The target is a response regulator from Candidatus Binatus sp., possibly a single domain of it.

Target sequence: MQSDPEREGPDILVVEDDEDAREALVALLQMKGYHAVPAGNGREALDYLDQASAPELIILDLWMPVMDGWQFRAEQARNPRLAHIPVIVVTALSDRADIDANEVIIKPVDVDRLLTKVDQYCRREPRP

Starting nanobody, numbered sequentially like the target: QVQLVESGGGLVQVGGSLRLSCVVSGSVSRLYVTGWYRQAPGKRREMVADITFFGNAFYAGSVKGRFTISRDNAKKTSYLQMNNVKPEDTGVYYCRLWDSKGYWGQGTQVTVSS

Predicted starting complex, target first:
């Protein structure tokens, strides 16, 4: 059984309710060569994941309307298809709750630090 | 209201080429992701190709090397160039757009004949 080195779906799902922050982060990741996809809250993220292949990484804000990051993580954990996707939480210092995540980055986001962590979880296309 | 209008489908001979287009109208986020899915009769809809605003393309393994996705951001249009088509490429091709909300076009039929 051959493994498929190219999976279906985006590299990164960015879940952030602040439109300017979301757009800036998605643009940065796309400019760096990642297939990054936006979502404005946990509900939109789940709606995307219901219709699309799972990403290699989720970048998740905790405080969001409709469905917050804690609620999203709970839904993710209950779904065997989604439970193993690594998550980087990006959050304000005052929101630093005990959350089960692969990484936590405190706002304001240090771009170099974020990209270093993203690179650890996302596989780019193998060299030709 | 967001609308996706596909064009370019039709009959093509095995080994031939066909180009599909999808025009987006309505208000969408600037950094929308767009692409193409297809569905053969009796099969599930599957991803074919996807492309970000900055041009990061992703392809299903079955079409890599034969199909090319591109986009013209000023015209809000995407293109799927299908080369060296095979019988298994037959199906309804749907334009898809995601800008934190998902949108689908109505679909365009591609039929590969021997």
């Amino acid at each position: 059984m051959q493994s498929d080195p190219e999976r279906e779906g985006p590299d990164i799902l960015v879940v952030e309710d602040d439109e300017d922050a979301r757009e800036a982060l998605v643009a940065l990741l796309q400019m760096k060569g990642y297939h990054a996809v936006p979502a404005g809250n946990g509900r939109e993220a789940l709606d995307y994941l219901d219709q699309a292949s799972a990403p290699e990484l989720i970048i998740l804000d905790l405080w969001m309307p409709v469905m917050d990051g804690w609620q999203f993580r709970a839904e993710q954990a209950r779904n065997p298809r989604l439970a193993h996707i690594p998550v980087i939480v990006v959050t304000a210092l005052s929101d630093r709750a005990d959350i089960d995540a692969n990484e936590v980055i405190i706002k304001p986001v240090d771009v170099d630090r974020l990209l270093t962590k993203v690179d650890q979880y996302c596989r780019r296309e193998p060299r030709p | 209201q967001v609308q996706l209008v596909e064009s370019g489908g039709g009959l093509v001979q095995v080994g031939g080429s066909l180009r599909l287009s999808c025009v987006v109208s309505g208000s969408v986020s600037r950094l929308y992701v767009t692409g193409w899915y297809r569905q053969a009769p009796g099969k599930r809809r599957e991803m074919v190709a996807d492309i970000t605003f900055f041009g990061n393309a992703f392809y299903a393994g079955s079409v890599k090397g034969r199909f090319t996705i591109s986009r013209d951001n000023a015209k809000k249009t995407s293109y799927l160039q299908m080369n060296n088509v095979k019988p298994e490429d037959t199906g309804v091709y749907y334009c898809r757009l995601w800008d934190s909300k998902g949108y689908w076009g109505q679909g365009t039929q591609v039929t590969v004949s021997s």

Every structure described here, and every gain, loss or lack of change, was computed rather than measured.

## Candidate 1

The binder edits F54V/N56H/K101R gave a far poorer predicted binder than the starting design. In CDR2, F54 had rested on the target's helical A27, Q30 and M31, while N56 had hydrogen-bonded to the backbone of target Q30. K101 in CDR3 had only grazed target E44. The candidate could not be placed reliably, so the cause stayed uncertain, though valine would cover less of the helix than phenylalanine.

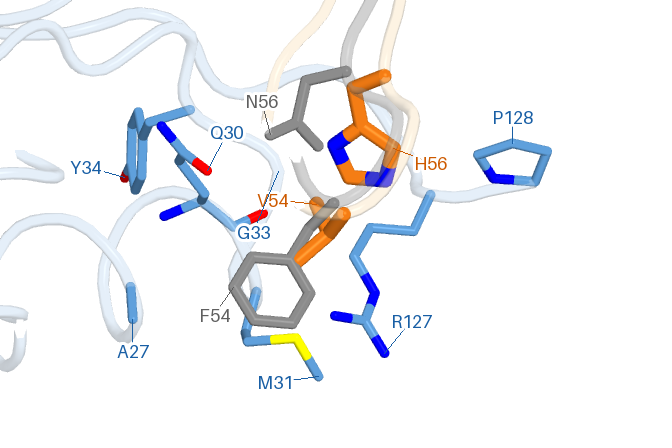
N56H and F54V near target A27, Q30, M31 and Y34, with old side chains gray, new ones orange and target residues blue. Throughout, dashed lines are the polar contacts of just the one model drawn; the discussion ignores those that don't recur across predictions.

## Candidate 2

With F58R/S100G, the nanobody was predicted to bind more tightly, and it became the baseline. F58 in CDR2 had lain against the target's R7 and E8. Arginine instead formed a salt bridge with target D11 and hydrogen bonds to H35 and Y48, suggesting that this site suited a polar side chain. In CDR3, glycine gave up serine's packing on target A39 and barely met the surface. Neither edit was tested alone.

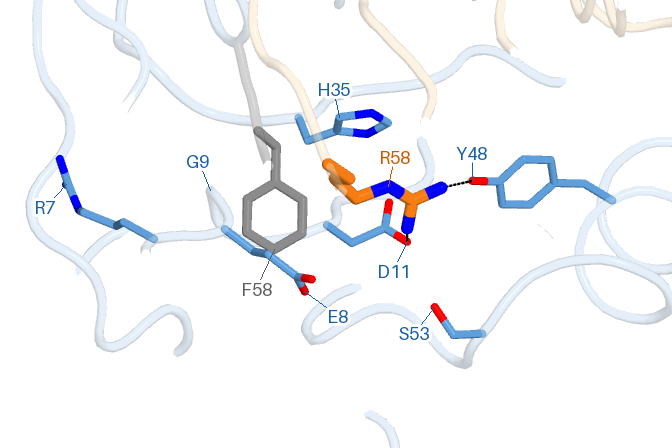
F58R among target R7, E8, D11, H35 and Y48.

## Candidate 3

V33I/R58N/Y59M made a better predicted binder and was carried forward as the baseline. The longer I33 in CDR1 extended valine's contact with the target strand from V37 to P38. N58 gave up the salt bridge to target D11, but stayed against H35 and hydrogen-bonded to the backbone of G9. Position 59 remained peripheral, brushing target R7 instead of E8. A closer fit may have outweighed the lost charge pair.

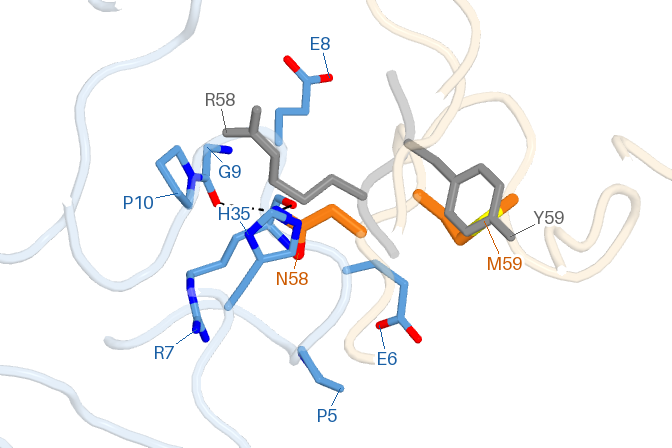
R58N and Y59M beside target R7, E8, G9 and H35.

## Candidate 4

Reverting two of those edits with N58R/M59Y left the nanobody far less likely to bind, by the model. R58 regained the salt bridge to target D11 and hydrogen-bonded to G9 and H35, while Y59 made no lasting contact. However, binder N56 lost its packing on target Q30, Y34 and H35, perhaps a cost of accommodating arginine nearby. Since I33 was still present, it seemed insufficient by itself to explain the previous gain.

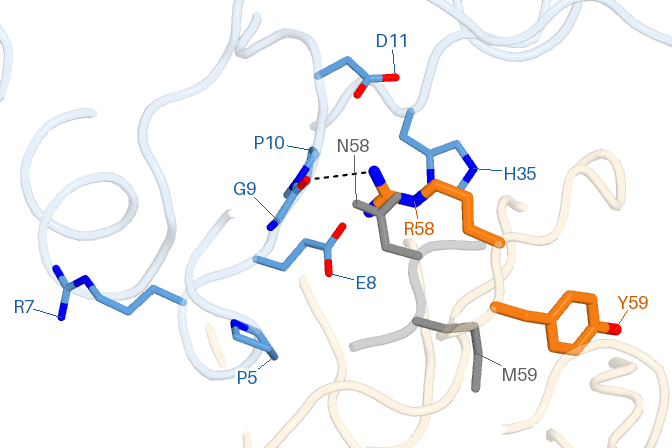
N58R and M59Y near target R7, G9, D11 and H35.

## Candidate 5

N56R/M59Y was computed to be strongly unfavorable. R56 reached target D11 and the backbone of G33, but lost asparagine's bond to the Q30 backbone and sat near the like-charged R127. Y59 gained a backbone hydrogen bond to target E8, while binder F54 lost its bond to target Q30 and R96 its bond to Q51. The new salt bridge apparently could not compensate.

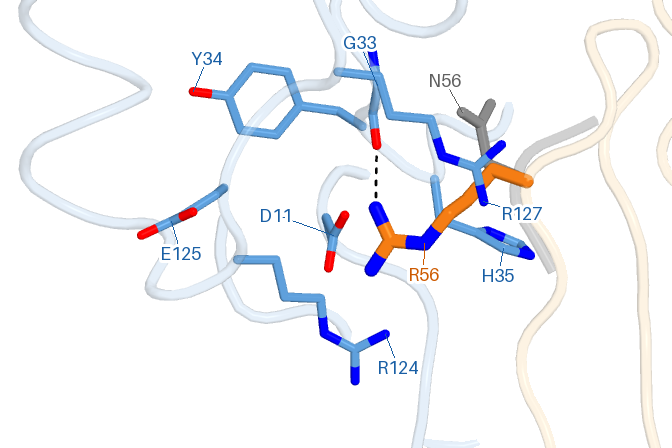
N56R near target D11, G33, H35 and R127.

## Candidate 6

The I33H/R96L/D99L variant was expected to be a much weaker binder. Histidine put a polar ring where isoleucine had met the target's nonpolar V37 and P38. In CDR3, leucine could not reproduce R96's hydrogen bond to target Q51, and D99 had hardly touched the target. With no dependable pose, these remained possible causes only.

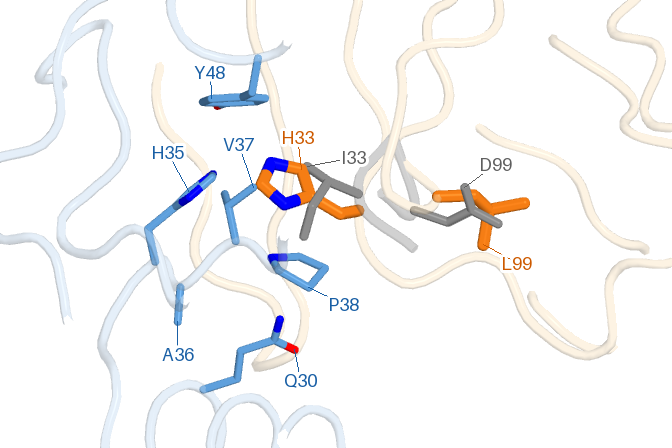
I33H and D99L laid onto the baseline pose, near target H35, V37, P38 and Y48.

## Candidate 7

N56R/N58R/M59Y was predicted to bind more weakly than the baseline. R56 bonded to the backbone of target G33 instead of Q30, and R58 stayed against H35 but lost the bond to G9. Y59 just brushed target E6. The decline was milder than in candidates 4 and 5, whose edits this one combined, and the contacts did not explain why.

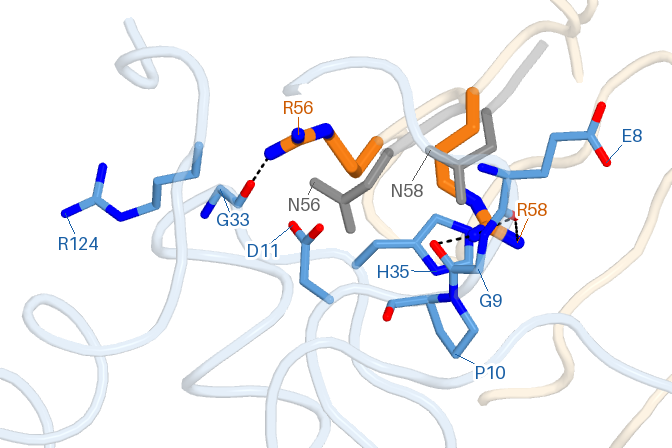
N56R and N58R near target G9, D11, G33 and H35.

## Candidate 8

A much poorer predicted binder came from N56L/R96Y/G100Y. L56 still lay against target Q30 and Y34, but its side chain could not hydrogen-bond, and the backbone bonds from binder F53 and F54 to Q30 also disappeared. Y96 lost the bond to target Q51. Y100 bonded to target R22 and covered P38, A39 and E44, but this added surface did not appear to offset the loosened CDR2.

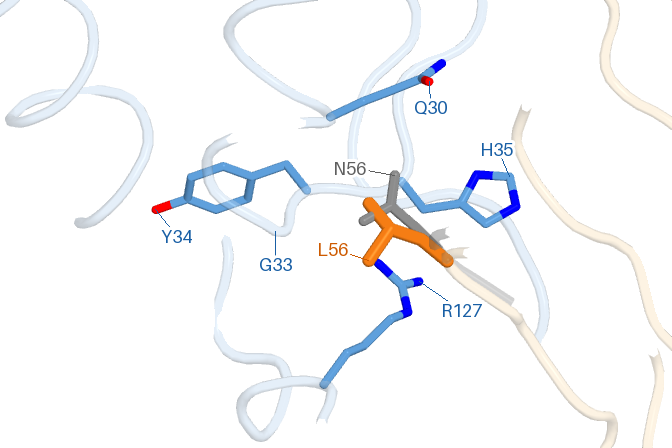
N56L against target Q30, G33, Y34 and R127.

## Candidate 9

By the model, L31F/F54Y/G100N was much less likely to bind. In CDR1, leucine had fitted against target E23, V26 and A27, whereas the bulkier phenylalanine missed V26. Y54 kept its packing but lost its backbone bond to target Q30. Although N100 bonded to target R22, binder R30 lost its salt bridge to E23 and N56 its bond to Q30, suggesting a poorer seat on the helix.

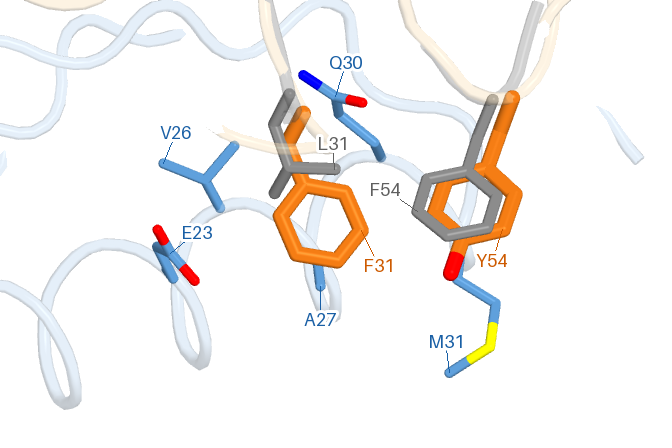
L31F and F54Y along target E23, V26, A27, Q30 and M31.

## Candidate 10

M59G/D99N/G100P was expected to be a far weaker binder. G59 formed a backbone hydrogen bond with target R7, P100 rested on P38 and A39, and N99 made no persistent contact. Despite further new hydrogen bonds to target E23 and H35, the R30 salt bridge and the R96 bond to target Q51 were lost. Proline may have constrained CDR3, but its effect was not isolated.

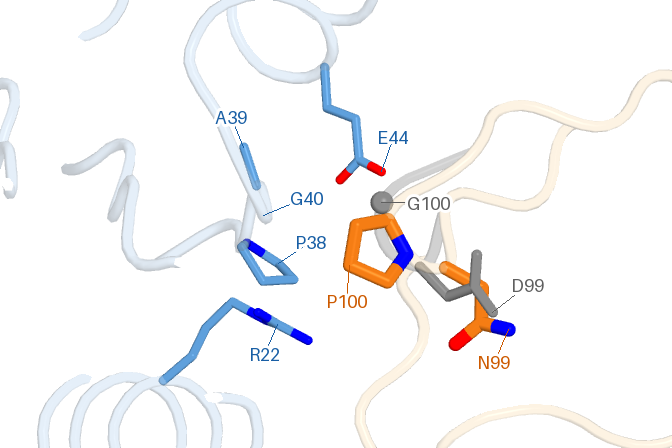
G100P and D99N near target R22, P38, A39 and E44.

## Candidate 11

The edits F54Y/R96S/D99H were computed to be highly unfavorable. Y54 covered the same helical patch as phenylalanine but lacked its backbone bond to target Q30. S96 was probably too short to reach target Q51, and H99 only skimmed the surface. Binder S29 and W104 picked up contacts, while R30 lost its salt bridge, L31 left target V26 and F53 lost its bond to Q30.

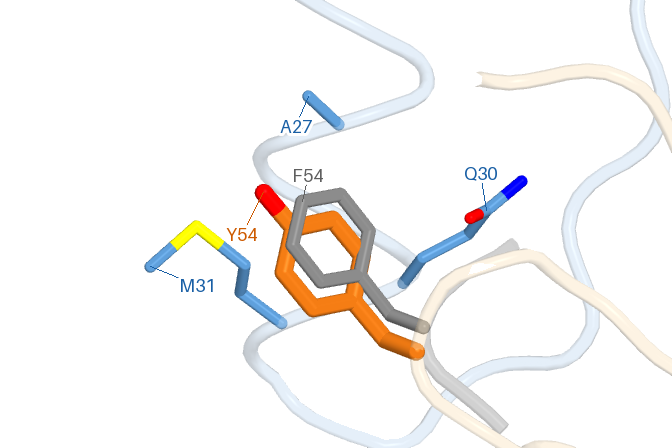
F54Y beside target A27, Q30 and M31.

## Candidate 12

R30Q/N56H/N58S produced a far poorer predicted binder. Glutamine removed the charge that had paired with target E23, and the other edits replaced the asparagines that had bonded to the backbones of target Q30 and G9. No reliable pose emerged, so the loss could not be traced to one position.

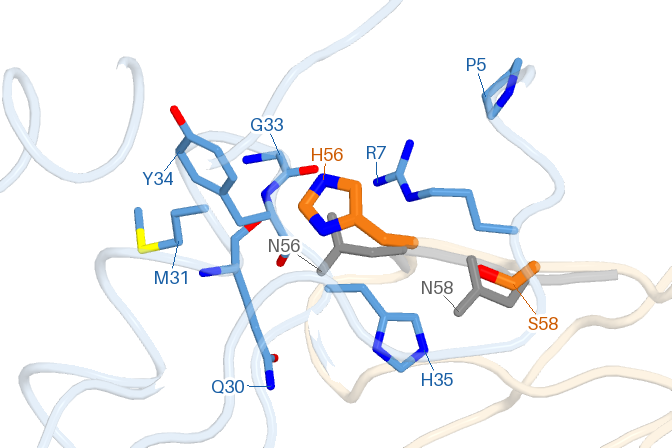
N58S and N56H laid onto the baseline pose, near target R7, Q30, Y34 and H35.

## Candidate 13

With N56R/N58R, the nanobody was expected to be a weaker binder. R58 made extensive contact with the target's E8 to P10 loop and H35, although framework M47 lost its packing on E8. R56 again traded the target Q30 backbone for G33 and approached the positive R127. Richer contacts at 58 seemingly did not repay those costs.

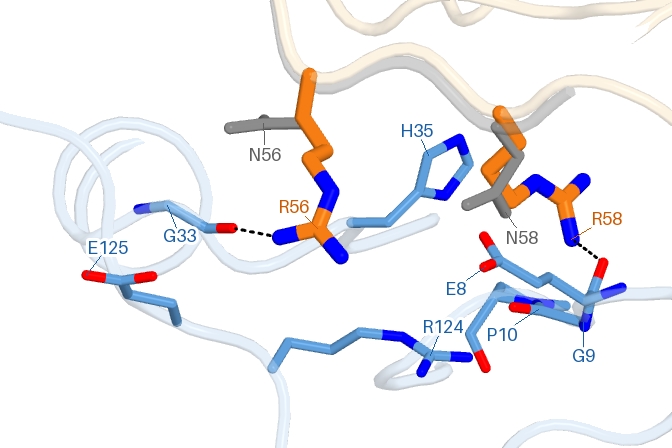
N58R and N56R near target E8, G9, P10, G33 and H35.

## Candidate 14

R30K/L31N/I51L was predicted to bind far more weakly. Lysine kept the positive charge and touched target E23, yet formed no salt bridge. The polar N31 lost leucine's contact with target A27. In CDR2, L51 lost a faint contact with target H35, and F53 no longer bonded to Q30. Charge and approximate size were apparently not enough to preserve the fit.

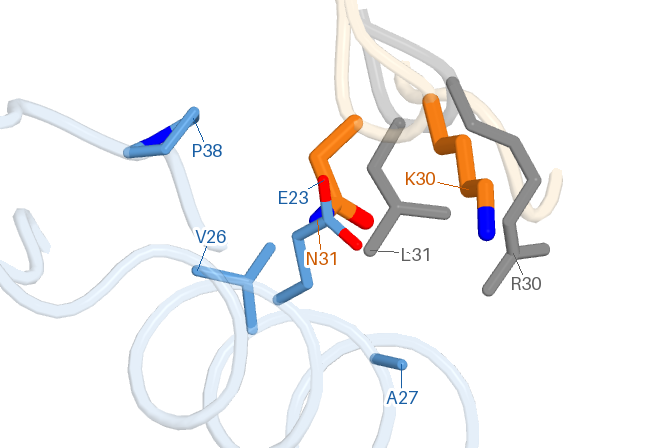
L31N and R30K beside target E23, V26 and A27.

## Candidate 15

The model rated I33W/N56Y far less likely to bind. Large aromatic rings replaced the isoleucine on target V37 and P38 and the asparagine beside target Q30, Y34 and H35. Crowding was plausible, but the prediction gave no trustworthy pose in which to check it.

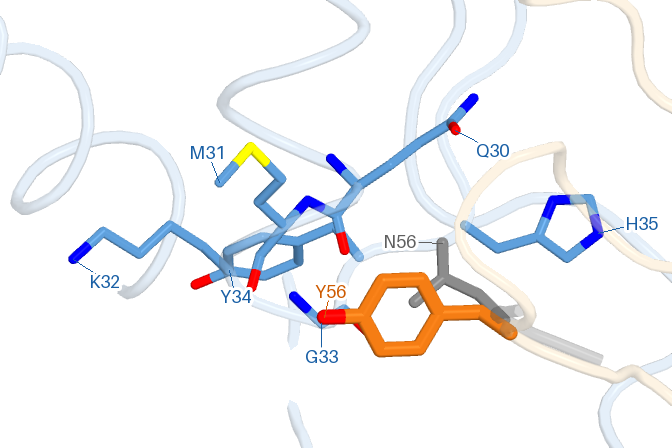
N56Y laid onto the baseline pose, near target Q30, G33, Y34 and H35.

## Candidate 16

R30Y/I51L/F54Y was a much poorer predicted binder. Y30 scarcely reached target E23, L51 made no stable contact, and binder R96 lost its bond to target Q51. Y54 retained both phenylalanine's packing and its backbone bond, which made the missing salt bridge a more visible explanation than the added hydroxyl.

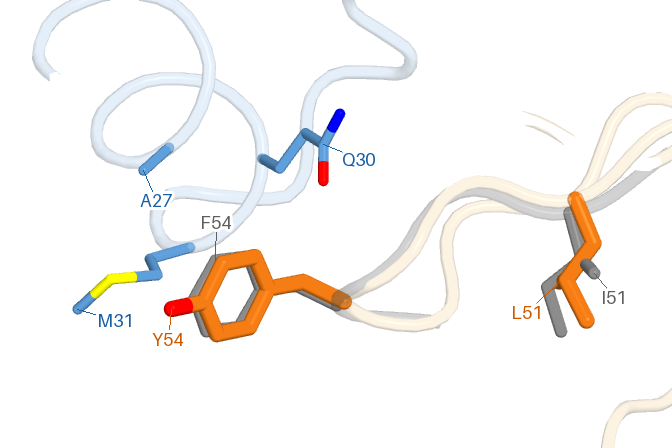
F54Y and I51L, with target A27, Q30 and M31.

## Design and target preferences

Candidate 3 was the best overall, carrying V33I/F58N/Y59M/S100G relative to the start. It was a far better predicted binder than the starting nanobody, with moderate confidence in its modelled interface.

Final sequence: QVQLVESGGGLVQVGGSLRLSCVVSGSVSRLYITGWYRQAPGKRREMVADITFFGNANMAGSVKGRFTISRDNAKKTSYLQMNNVKPEDTGVYYCRLWDGKGYWGQGTQVTVSS

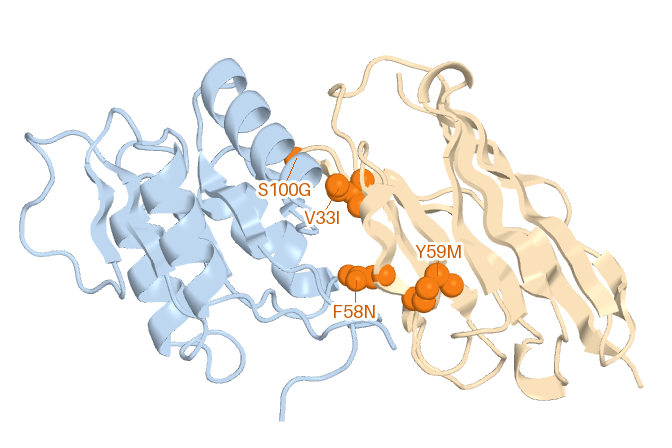
The final complex, with the target pale blue, the binder pale orange and side chains that differ from the start as orange spheres.

Along the target helix, the predictions favored arginine at binder position 30 for E23, leucine at 31 for V26 and A27, and phenylalanine at 54 for A27, Q30 and M31. Target Q30 was a hub, hydrogen-bonding with the backbones of binder F53 and F54 and, through its own backbone, with N56. Compact asparagines were preferred at 56 and 58, flanking target H35, with a branched aliphatic residue at 33 over V37 and P38. M59 and G100 belonged to the favored combination despite making little contact.

The interface also rested on binder M47 against target E8, D50 and T52 at H35, and W98 on P38, E44 and Y48, none of which was varied. R96 added a hydrogen bond to target Q51.

Because edits always came in groups, these preferences were inferences. The predictions argued against replacing N56, adding rings at 31 or 33, and removing the arginine at 30 or 96. They also gave no net reward for new contacts with target D11 or R22 when the hold on the helix loosened in exchange.